# Designing a minibinder for a cupin type-2 domain-containing protein

The target is a cupin type-2 domain-containing protein.

Target sequence: MEPVQLYDFSQKVLFSPAARGEGFIKLSVTTGKKGARSVAHSHPRDEVTLTLKGEAILRAGGEEYRMTEGTAVRLPPGLDHTVEVISDEWVVVAAYCDECMLCRGPEGILTP

Starting binder sequence: LTAWERLFRRLRRAAPSPDEPVVVRPDEVRIERRRIGDRVAIVYIDDEGPDPIAVFPAAILDR

Here is the predicted structure of the unmutated complex.
């Protein structure tokens, strides 16, 4: 699947079982360059991210969290957050846990 | 349980507050990056063994 532009980020969907009617976790790899920043947003399901390269700042609940290589993050449903890339490049794999993958709908392209 | 379900459960147990993210460093949860040919596998390791949770082209990381 070809990468898509999402805000200041580029996202490649690795696996999207909801598009095939299968109940599995959606996987994506997202890349952002220094200064890339998401809008404040939240997801309807749990999200787990794993930083593969670089460093970004997660802002949620009035706090800041550094995401460095090897850092895993769980974002609960409904938690507003932003991400700002502070290294030259940030690469993250993201997965959404859903007991019924068919409920993911069009949010198949959700930011971390 | 799949490797993803086990990882999600592990992270849910670490986060008693629904208003906070769970941030886990590499020494708290064993997640390894393994290169297999032109692929990279992200492997979650727990008592049920190492299991891949994502596999993708290594070129994504070689940029």
């Amino acid at each position: 699947m070809e990468p898509v532009q999402l805000y200041d980020f580029s996202q490649k969907v690795l696996f999207s079982p909801a598009a095939r009617g299968e109940g599995f976790i959606k996987l994506s790899v997202t890349t952002g360059k220094k200064g890339a920043r998401s809008v404040a947003h939240s997801h309807p399901r749990d999200e787990v991210t794993l930083t593969l390269k670089g460093e970004a700042i997660l802002r949620a609940g009035g706090e800041e969290y550094r995401m460095t290589e090897g850092t895993a993050v769980r974002l609960p449903p409904g938690l507003d957050h932003t991400v700002e890339v502070i290294s030259d490049e940030w690469v993250v794999v993201a997965a959404y846990c859903d007991e019924c993958m068919l409920c993911r709908g069009p949010e198949g392209i959700l930011t971390p | 349980l799949t490797a993803w379900e086990r990882l999600f459960r592990r992270l849910r147990r670490a986060a008693p507050s629904p208003d906070e993210p769970v941030v886990v460093r590499p020494d708290e949860v064993r997640i390894e990056r393994r290169r297999i040919g032109d692929r990279v596998a992200i492997v979650y390791i727990d008592d049920e063994g190492p299991d891949p949770i994502a596999v993708f082209p290594a070129a994504i990381l070689d940029r």

Every structure and binding effect described here is computed rather than measured.

## Mutant 1

Problem: With the starting binder as the template, what follows from L11->W in its helix and V23->H in its first strand?

Solution: Predicted affinity decreases, so the template stays. Binder L11 rests against target V48 and R74, and binder V23 against target Y65 and V73, but the mutant cannot be placed reliably. Extra bulk or polarity may disrupt these snug contacts, though neither change is isolated.

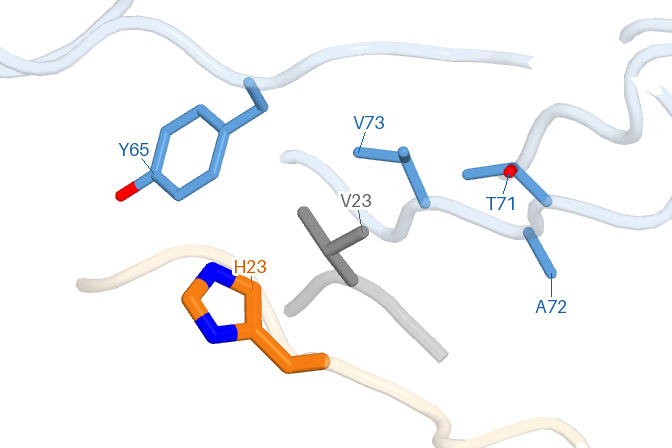
Binder change V23->H, with the old side chain gray, the new one orange and target Y65, T71, A72 and V73 blue. Here and below, any dashes link polar atoms that lie close in one sampled model; the text counts only contacts that most of the models share.

## Mutant 2

Problem: How does the binder fare with L11->N in the helix, D19->N in a loop and R33->P in the second strand?

Solution: It underperforms in silico and is set aside. Its bound position is uncertain, leaving only the old contacts as clues. Binder R33 forms a salt bridge with target E69 and a hydrogen bond to the backbone of target L52, neither of which proline's side chain can supply. Asparagine also makes position 11 polar, while binder D19 only grazes target L79.

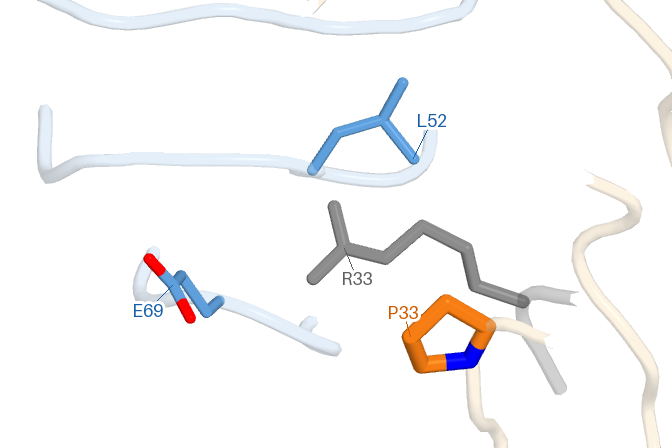
Binder change R33->P, with target L52 and E69.

## Mutant 3

Problem: What happens when V22->T replaces a methyl group with a hydroxyl in the first strand?

Solution: Predicted affinity increases greatly, and this mutant becomes the template. Valine pairs with target R74 backbone to backbone and leans against it. Threonine keeps the pairing and adds its own hydrogen bond, while the backbones of binder P18 and E20 also gain bonds to R74. The hydroxyl probably helps organize a polar cradle around the arginine while preserving the branched shape that suits a strand.

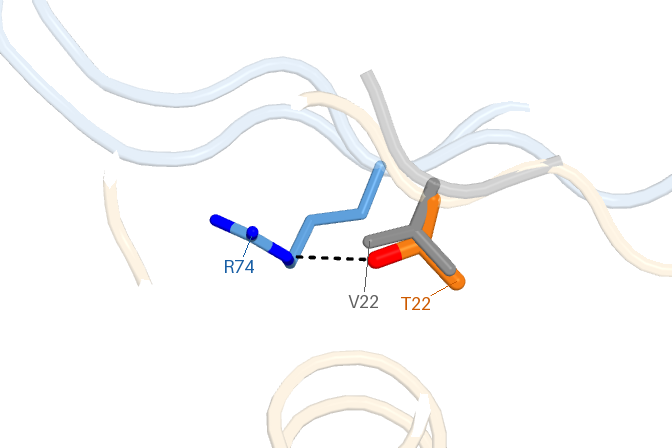
Binder change V22->T, with target R74.

## Mutant 4

Problem: What is the effect of E20->W, in the loop leading into the first strand?

Solution: The change is predicted to be very harmful and is dropped. Both residues bond to target R74 through their backbone, so the contacts do not explain the loss. Perhaps the large indole ring is hard to accommodate in this loop.

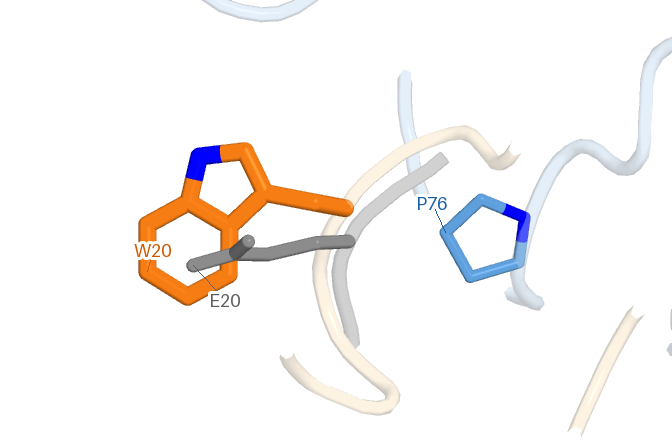
Binder change E20->W, with target P76.

## Mutant 5

Problem: How do the loop changes P18->V and R63->K combine with R33->K in the second strand?

Solution: The mutant is less likely to bind, by the model, and the template stands. Binder V18 keeps the backbone bond to target R74, and binder K33 still engages target L52 and E69. Binder K63 even gains a backbone bond to target K53, although binder W4 loses target I25. With so much preserved, the cause is unclear.

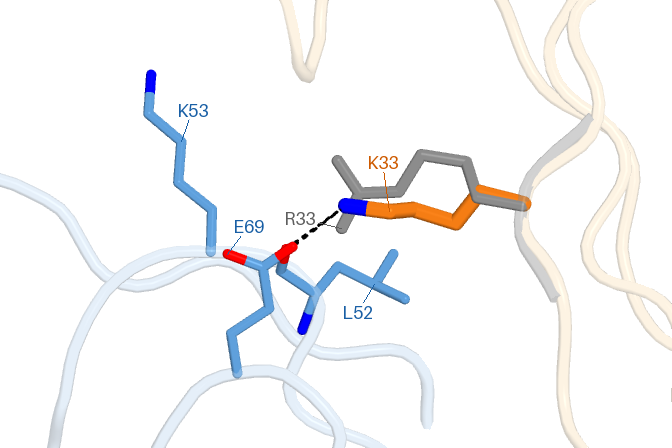
Binder change R33->K, with target L52, K53 and E69.

## Mutant 6

Problem: What do two tyrosines do, L11->Y in the helix and T22->Y in the first strand?

Solution: Predicted affinity decreases sharply, and neither is kept. No dependable complex emerges. In the template, binder L11 and T22 both meet target R74, so two large rings may crowd that site and displace the hydrogen bond that threonine provides.

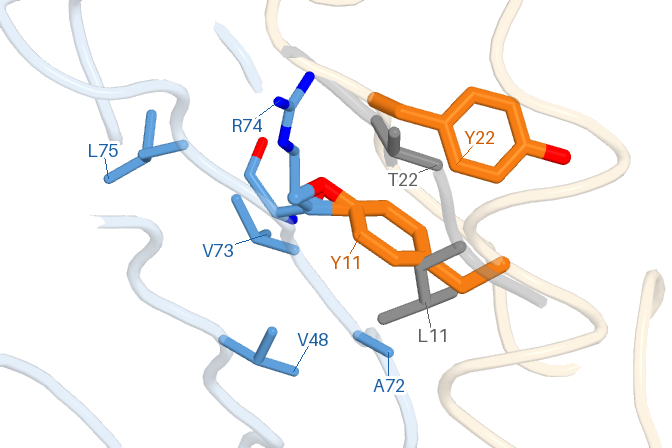
Binder changes T22->Y and L11->Y, with target V48, A72, V73, R74 and L75.

## Mutant 7

Problem: Suppose the helix takes E5->K and R12->Y, and the following loop D19->G. What results?

Solution: The combination is predicted to be harmful and is discarded. Binder Y12 still touches target R74, but replaces arginine's salt bridge to target D46 with a hydrogen bond and packing. Binder W4 also loses target I25, V48 and A95. A less secure helix could be responsible, though positions 5 and 19, which have little target contact, may act indirectly.

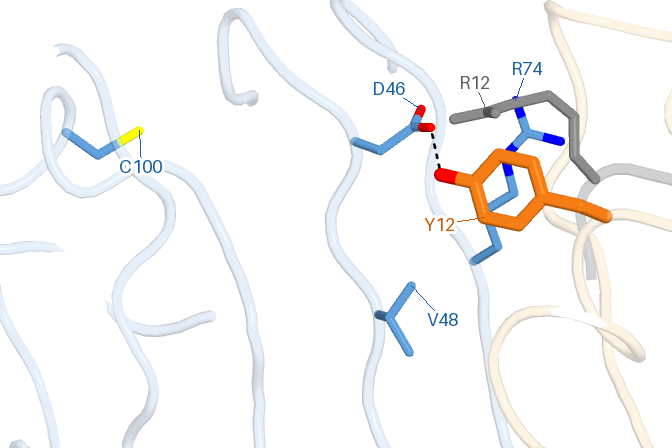
Binder change R12->Y, with target D46, V48, R74 and C100.

## Mutant 8

Problem: What if two arginines become aromatic, through R12->W in the helix and R33->F in the second strand?

Solution: This mutant underperforms badly in silico, leaving the template in place. It settles into no trustworthy pose. Neither ring can reproduce the salt bridges from binder R12 to target D46 and from binder R33 to target E69, which may contribute to the decline.

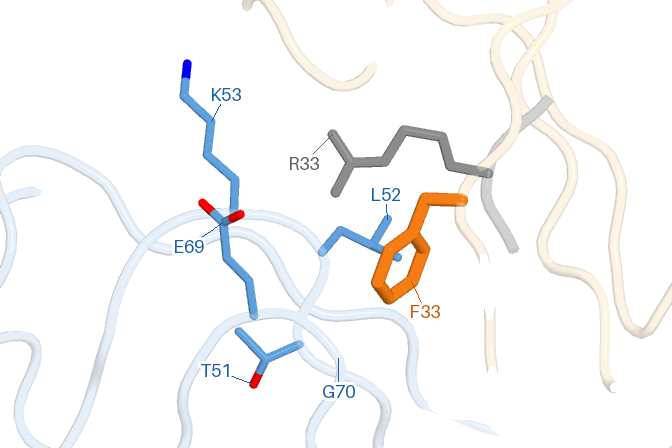
Binder change R33->F, with target T51, L52, K53, E69 and G70.

## Mutant 9

Problem: Two valines each grow by a carbon, V24->L in the first strand and V29->I in the next loop. How does the design respond?

Solution: It outperforms the template in silico and replaces it. Binder L24 keeps the backbone pairing with target A72 but gives up valine's packing there, while binder I29 now brushes target G70 and A72. Elsewhere, binder L7, L11 and R25 gain contact with target V48, A72 and T71, respectively. Together, the larger side chains may help their neighbours settle against the target.

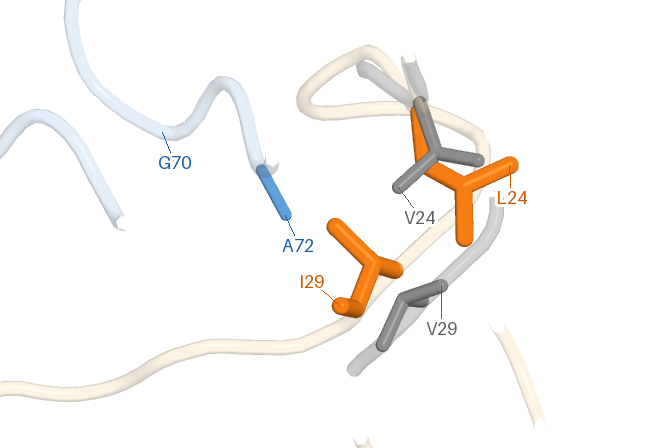
Binder changes V24->L and V29->I, with target G70 and A72.

## Mutant 10

Problem: What does L11->H do on its own in the helix?

Solution: By the model, binding becomes far less likely, so leucine stays. Binder L11 nestles among target V48, A72, V73 and R74, whereas histidine makes no lasting contact. Binder F8 picks up target A72 and V73, and binder W4 trades target L27 and A95 for T49. The helix appears to shift, suggesting that this largely nonpolar patch suits an aliphatic side chain better than a polar ring.

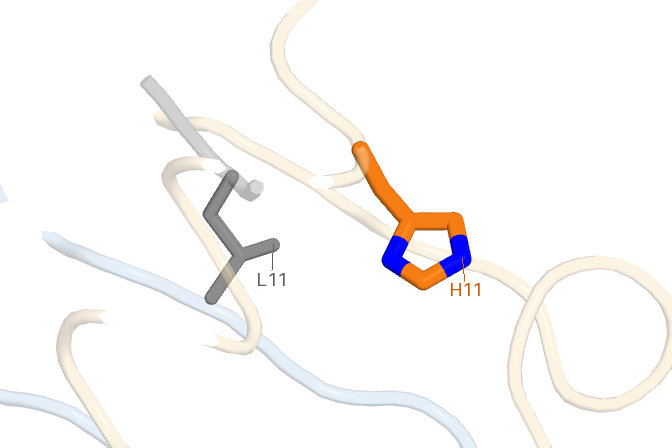
Binder change L11->H, with the old binder laid onto the new pose and no target residue near enough to draw.

## Mutant 11

Problem: What comes of I53->L in the fourth strand, together with S17->D and R63->M in loops?

Solution: The set is predicted to be helpful, and all three changes enter the template. Binder position 17 still skims target R74, and position 53 skims target L27 and L50. Binder M63 loses the backbone bond to target K53, but binder D62 now forms a salt bridge with that lysine. The bridge may outweigh D62's closeness to the like-charged target E89 and the loss of binder R12's bridge to target D46. No single change can be credited.

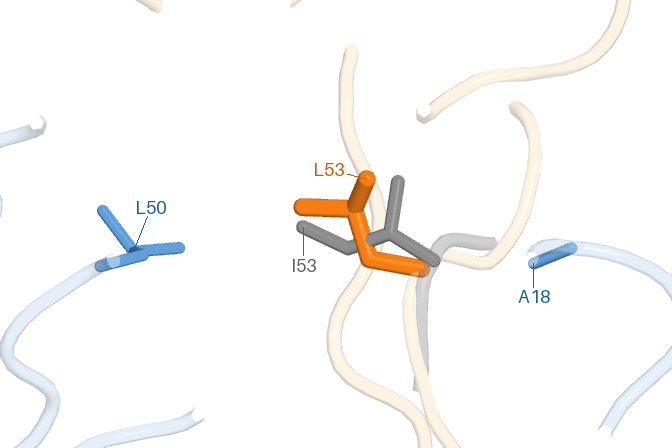
Binder change I53->L, with target A18 and L50.

## Mutant 12

Problem: How does the template take D19->I and P26->N in loops, plus A54->W in the fourth strand?

Solution: Predicted affinity decreases steeply, and the changes are dropped. The model cannot position this mutant with confidence. In the template, binder P26 lies against target G70, binder D19 grazes target P76, and binder A54 just reaches target L14, L27 and V93. Lost loop rigidity and added bulk could both matter.

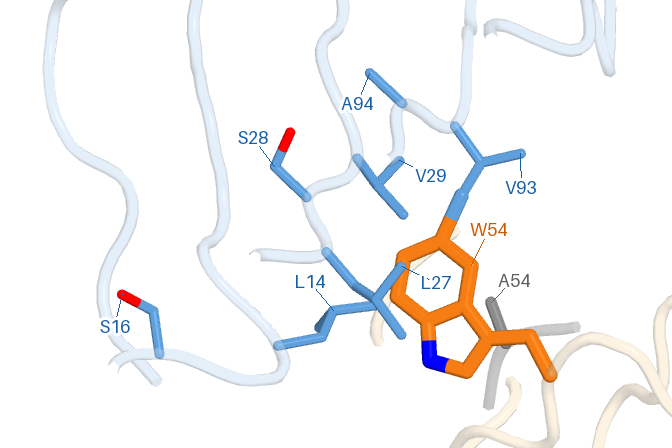
Binder change A54->W, with target L14, L27, V29, V93 and A94 among the residues drawn.

## Mutant 13

Problem: What is the result of shortening a loop side chain with E20->D and making P52->A in the fourth strand?

Solution: The pair is predicted to be very harmful and is not kept. Binder D20 retains the backbone bond to target R74, and position 52 has no stable target contact either way. Some contacts appear elsewhere, but binder F8, L11 and P21 lose target R74, V73 and L75, respectively. These shifts do not clearly explain so large a decline; altered backbone preferences are one possibility.

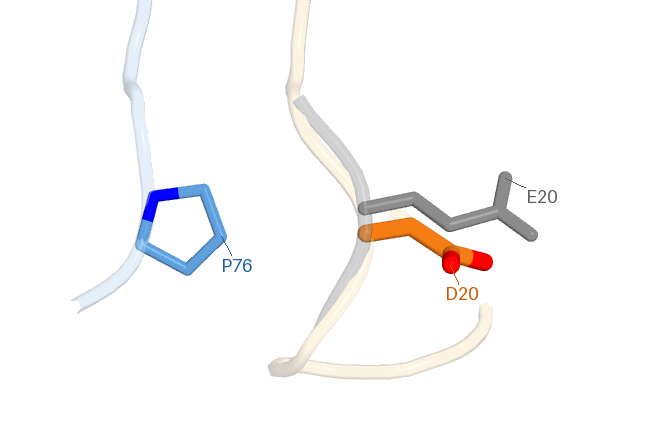
Binder change E20->D, with target P76.

## Mutant 14

Problem: How does A54->W behave in the fourth strand when made alone?

Solution: It underperforms in silico, so alanine remains. Where alanine makes only light contact, tryptophan presses against target L27, V93 and A94 and bonds to the A94 backbone. However, binder W4 loses target V48 and V93 while gaining I25, and binder L7 loses V48 too. The new ring may compete with the helix for the same surface.

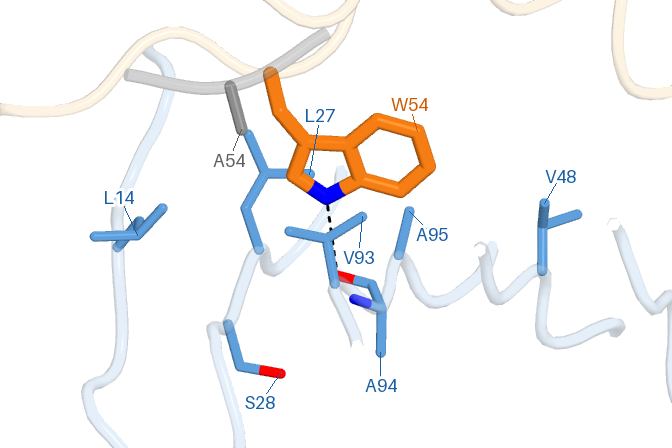
Binder change A54->W, with target L27, V48, V93, A94 and A95 among the residues drawn.

## Mutant 15

Problem: What follows when T2->E adds a negative charge near the binder's N-terminus?

Solution: The change is predicted to be harmless but offers no clear gain, and the template stays. Neither side chain holds a contact with the target, which probably explains the indifference.

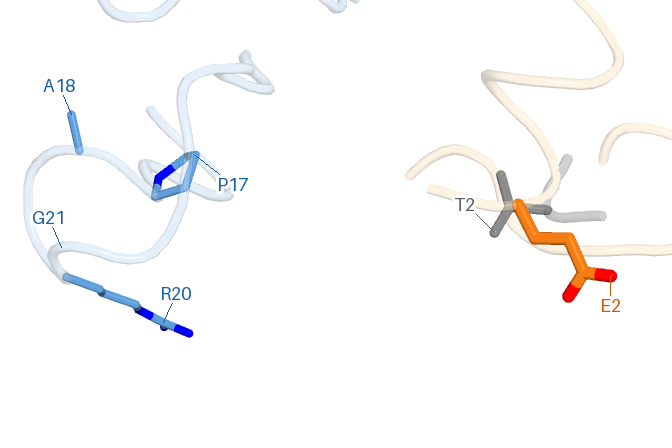
Binder change T2->E, with target P17, A18, R20 and G21.

## Mutant 16

Problem: What happens with L11->D in the helix, L24->I in the first strand and I60->Y in the C-terminal loop?

Solution: The mutant is far less likely to bind, by the model, and is rejected. Its placement is unresolved. Aspartate would bring a charge to the nonpolar patch around target V48 and A72, a plausible cause given the result of L11->H. Disturbing binder L24's pairing with target A72, or binder I60's contact with target V29, could also contribute.

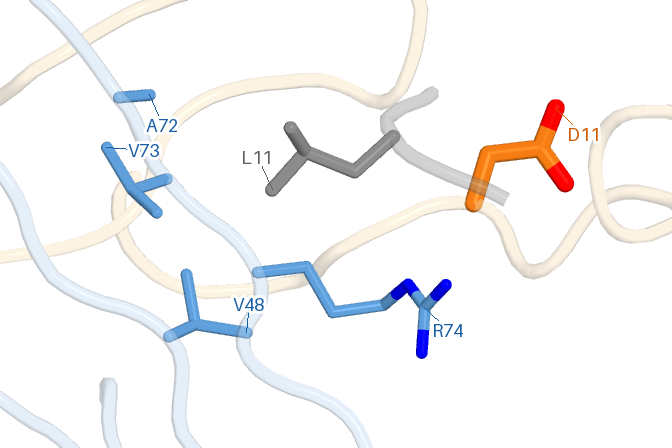
Binder change L11->D, with the mutant laid onto the template's pose beside target V48, A72, V73 and R74.

## Mutant 17

Problem: F56->Y adds a hydroxyl to a ring in the fourth strand. What is its effect?

Solution: Predicted affinity decreases, and phenylalanine is retained. Both rings sit against target L14, V29 and L52, where a hydroxyl may shed water without finding a polar partner. Binder D62 also loses its salt bridge to target K53, although it escapes the nearby negative charge of target E89.

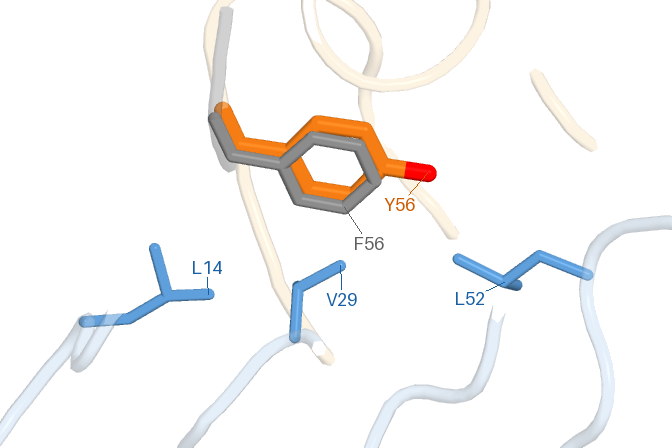
Binder change F56->Y, with target L14, V29 and L52.

## Mutant 18

Problem: What if E20->G removes this loop side chain altogether?

Solution: Predicted affinity is about the same, so the template is kept. Binder G20 lightly touches target P76 and L79 in place of the backbone bond to target R74, and binder P18 and T22 also lose hydrogen bonds to R74. The contacts do not explain this tolerance, which suggests that neither glutamate's charge nor the complete network is essential in this template.

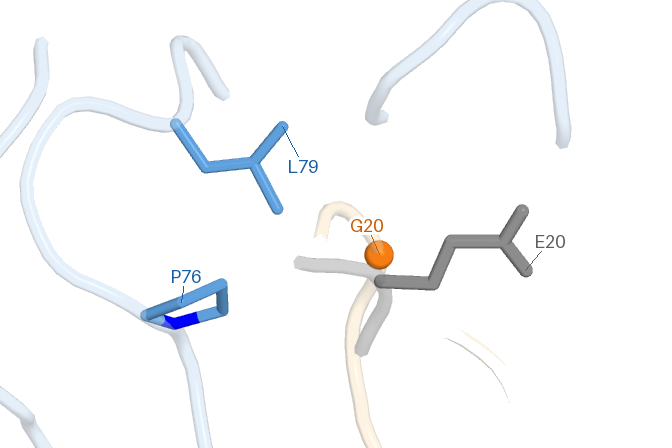
Binder change E20->G, with target P76 and L79.

## Mutant 19

Problem: How does R9->K in the helix fare alongside the loop changes P21->E and D62->E?

Solution: The mutant underperforms by a wide margin in silico and is set aside. Binder P21 fits against target Y65, L75, P76 and L79; glutamate gains a hydrogen bond to Y65 but loses L75 and P76. Binder E62 lacks the bridge to target K53, and binder E20 and T22 lose hydrogen bonds to target R74. Position 9 has no steady contact before or after. Either loop change could plausibly drive the decline.

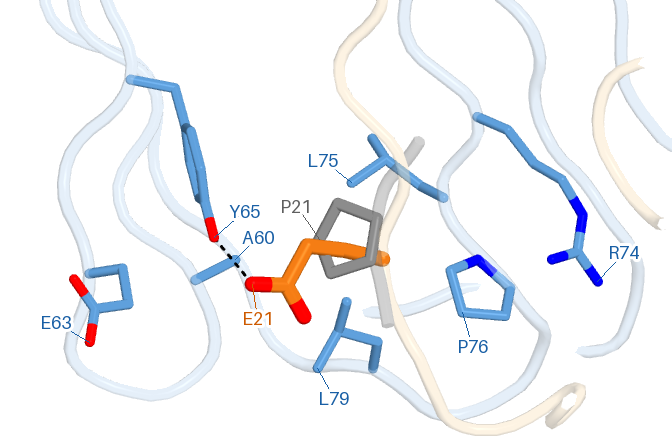
Binder change P21->E, with target Y65, R74, L75, P76 and L79 among the residues drawn.

## What the target wants from a binder

The best design is mutant 11, which far outperforms the start in silico. It carries S17->D, V22->T, V24->L, V29->I, I53->L and R63->M.

Final binder sequence: LTAWERLFRRLRRAAPDPDEPTVLRPDEIRIERRRIGDRVAIVYIDDEGPDPLAVFPAAILDM

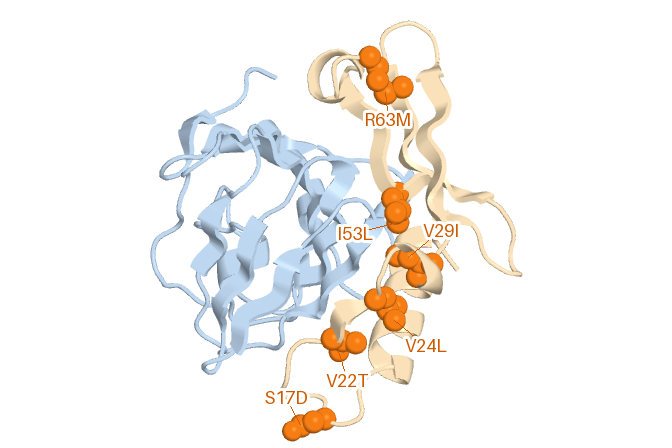
The final complex, with the target pale blue, the binder pale orange and side chains that differ from the start as orange spheres.

The predictions favor a binder strand whose positions 22 and 24 pair with the backbone of target R74 and A72. Small, polar threonine at 22 gives the clearest single gain. Leucine at 24 and isoleucine at 29 are favored as a pair, and binder D17, L53 and M63 as a group.

Around that strand, the model favors nonpolar packing. Binder W4, L7, F8 and L11 cover the patch around target V48, with leucine preferred at 11. Binder P21 and V23 meet target Y65, while binder I42, F56 and L61 gather around target L52, with phenylalanine preferred to tyrosine at 56. Binder R33 and D62 supply opposite charges for target E69 and K53, though neither is tested alone.

The predictions argue against polar or aromatic replacements at binder position 11 and against tryptophan at 20 or 54. Combinations that remove P21 or the positive charge at 33 also fare poorly. Overall, they favor modest changes that keep the helix and strand seated together.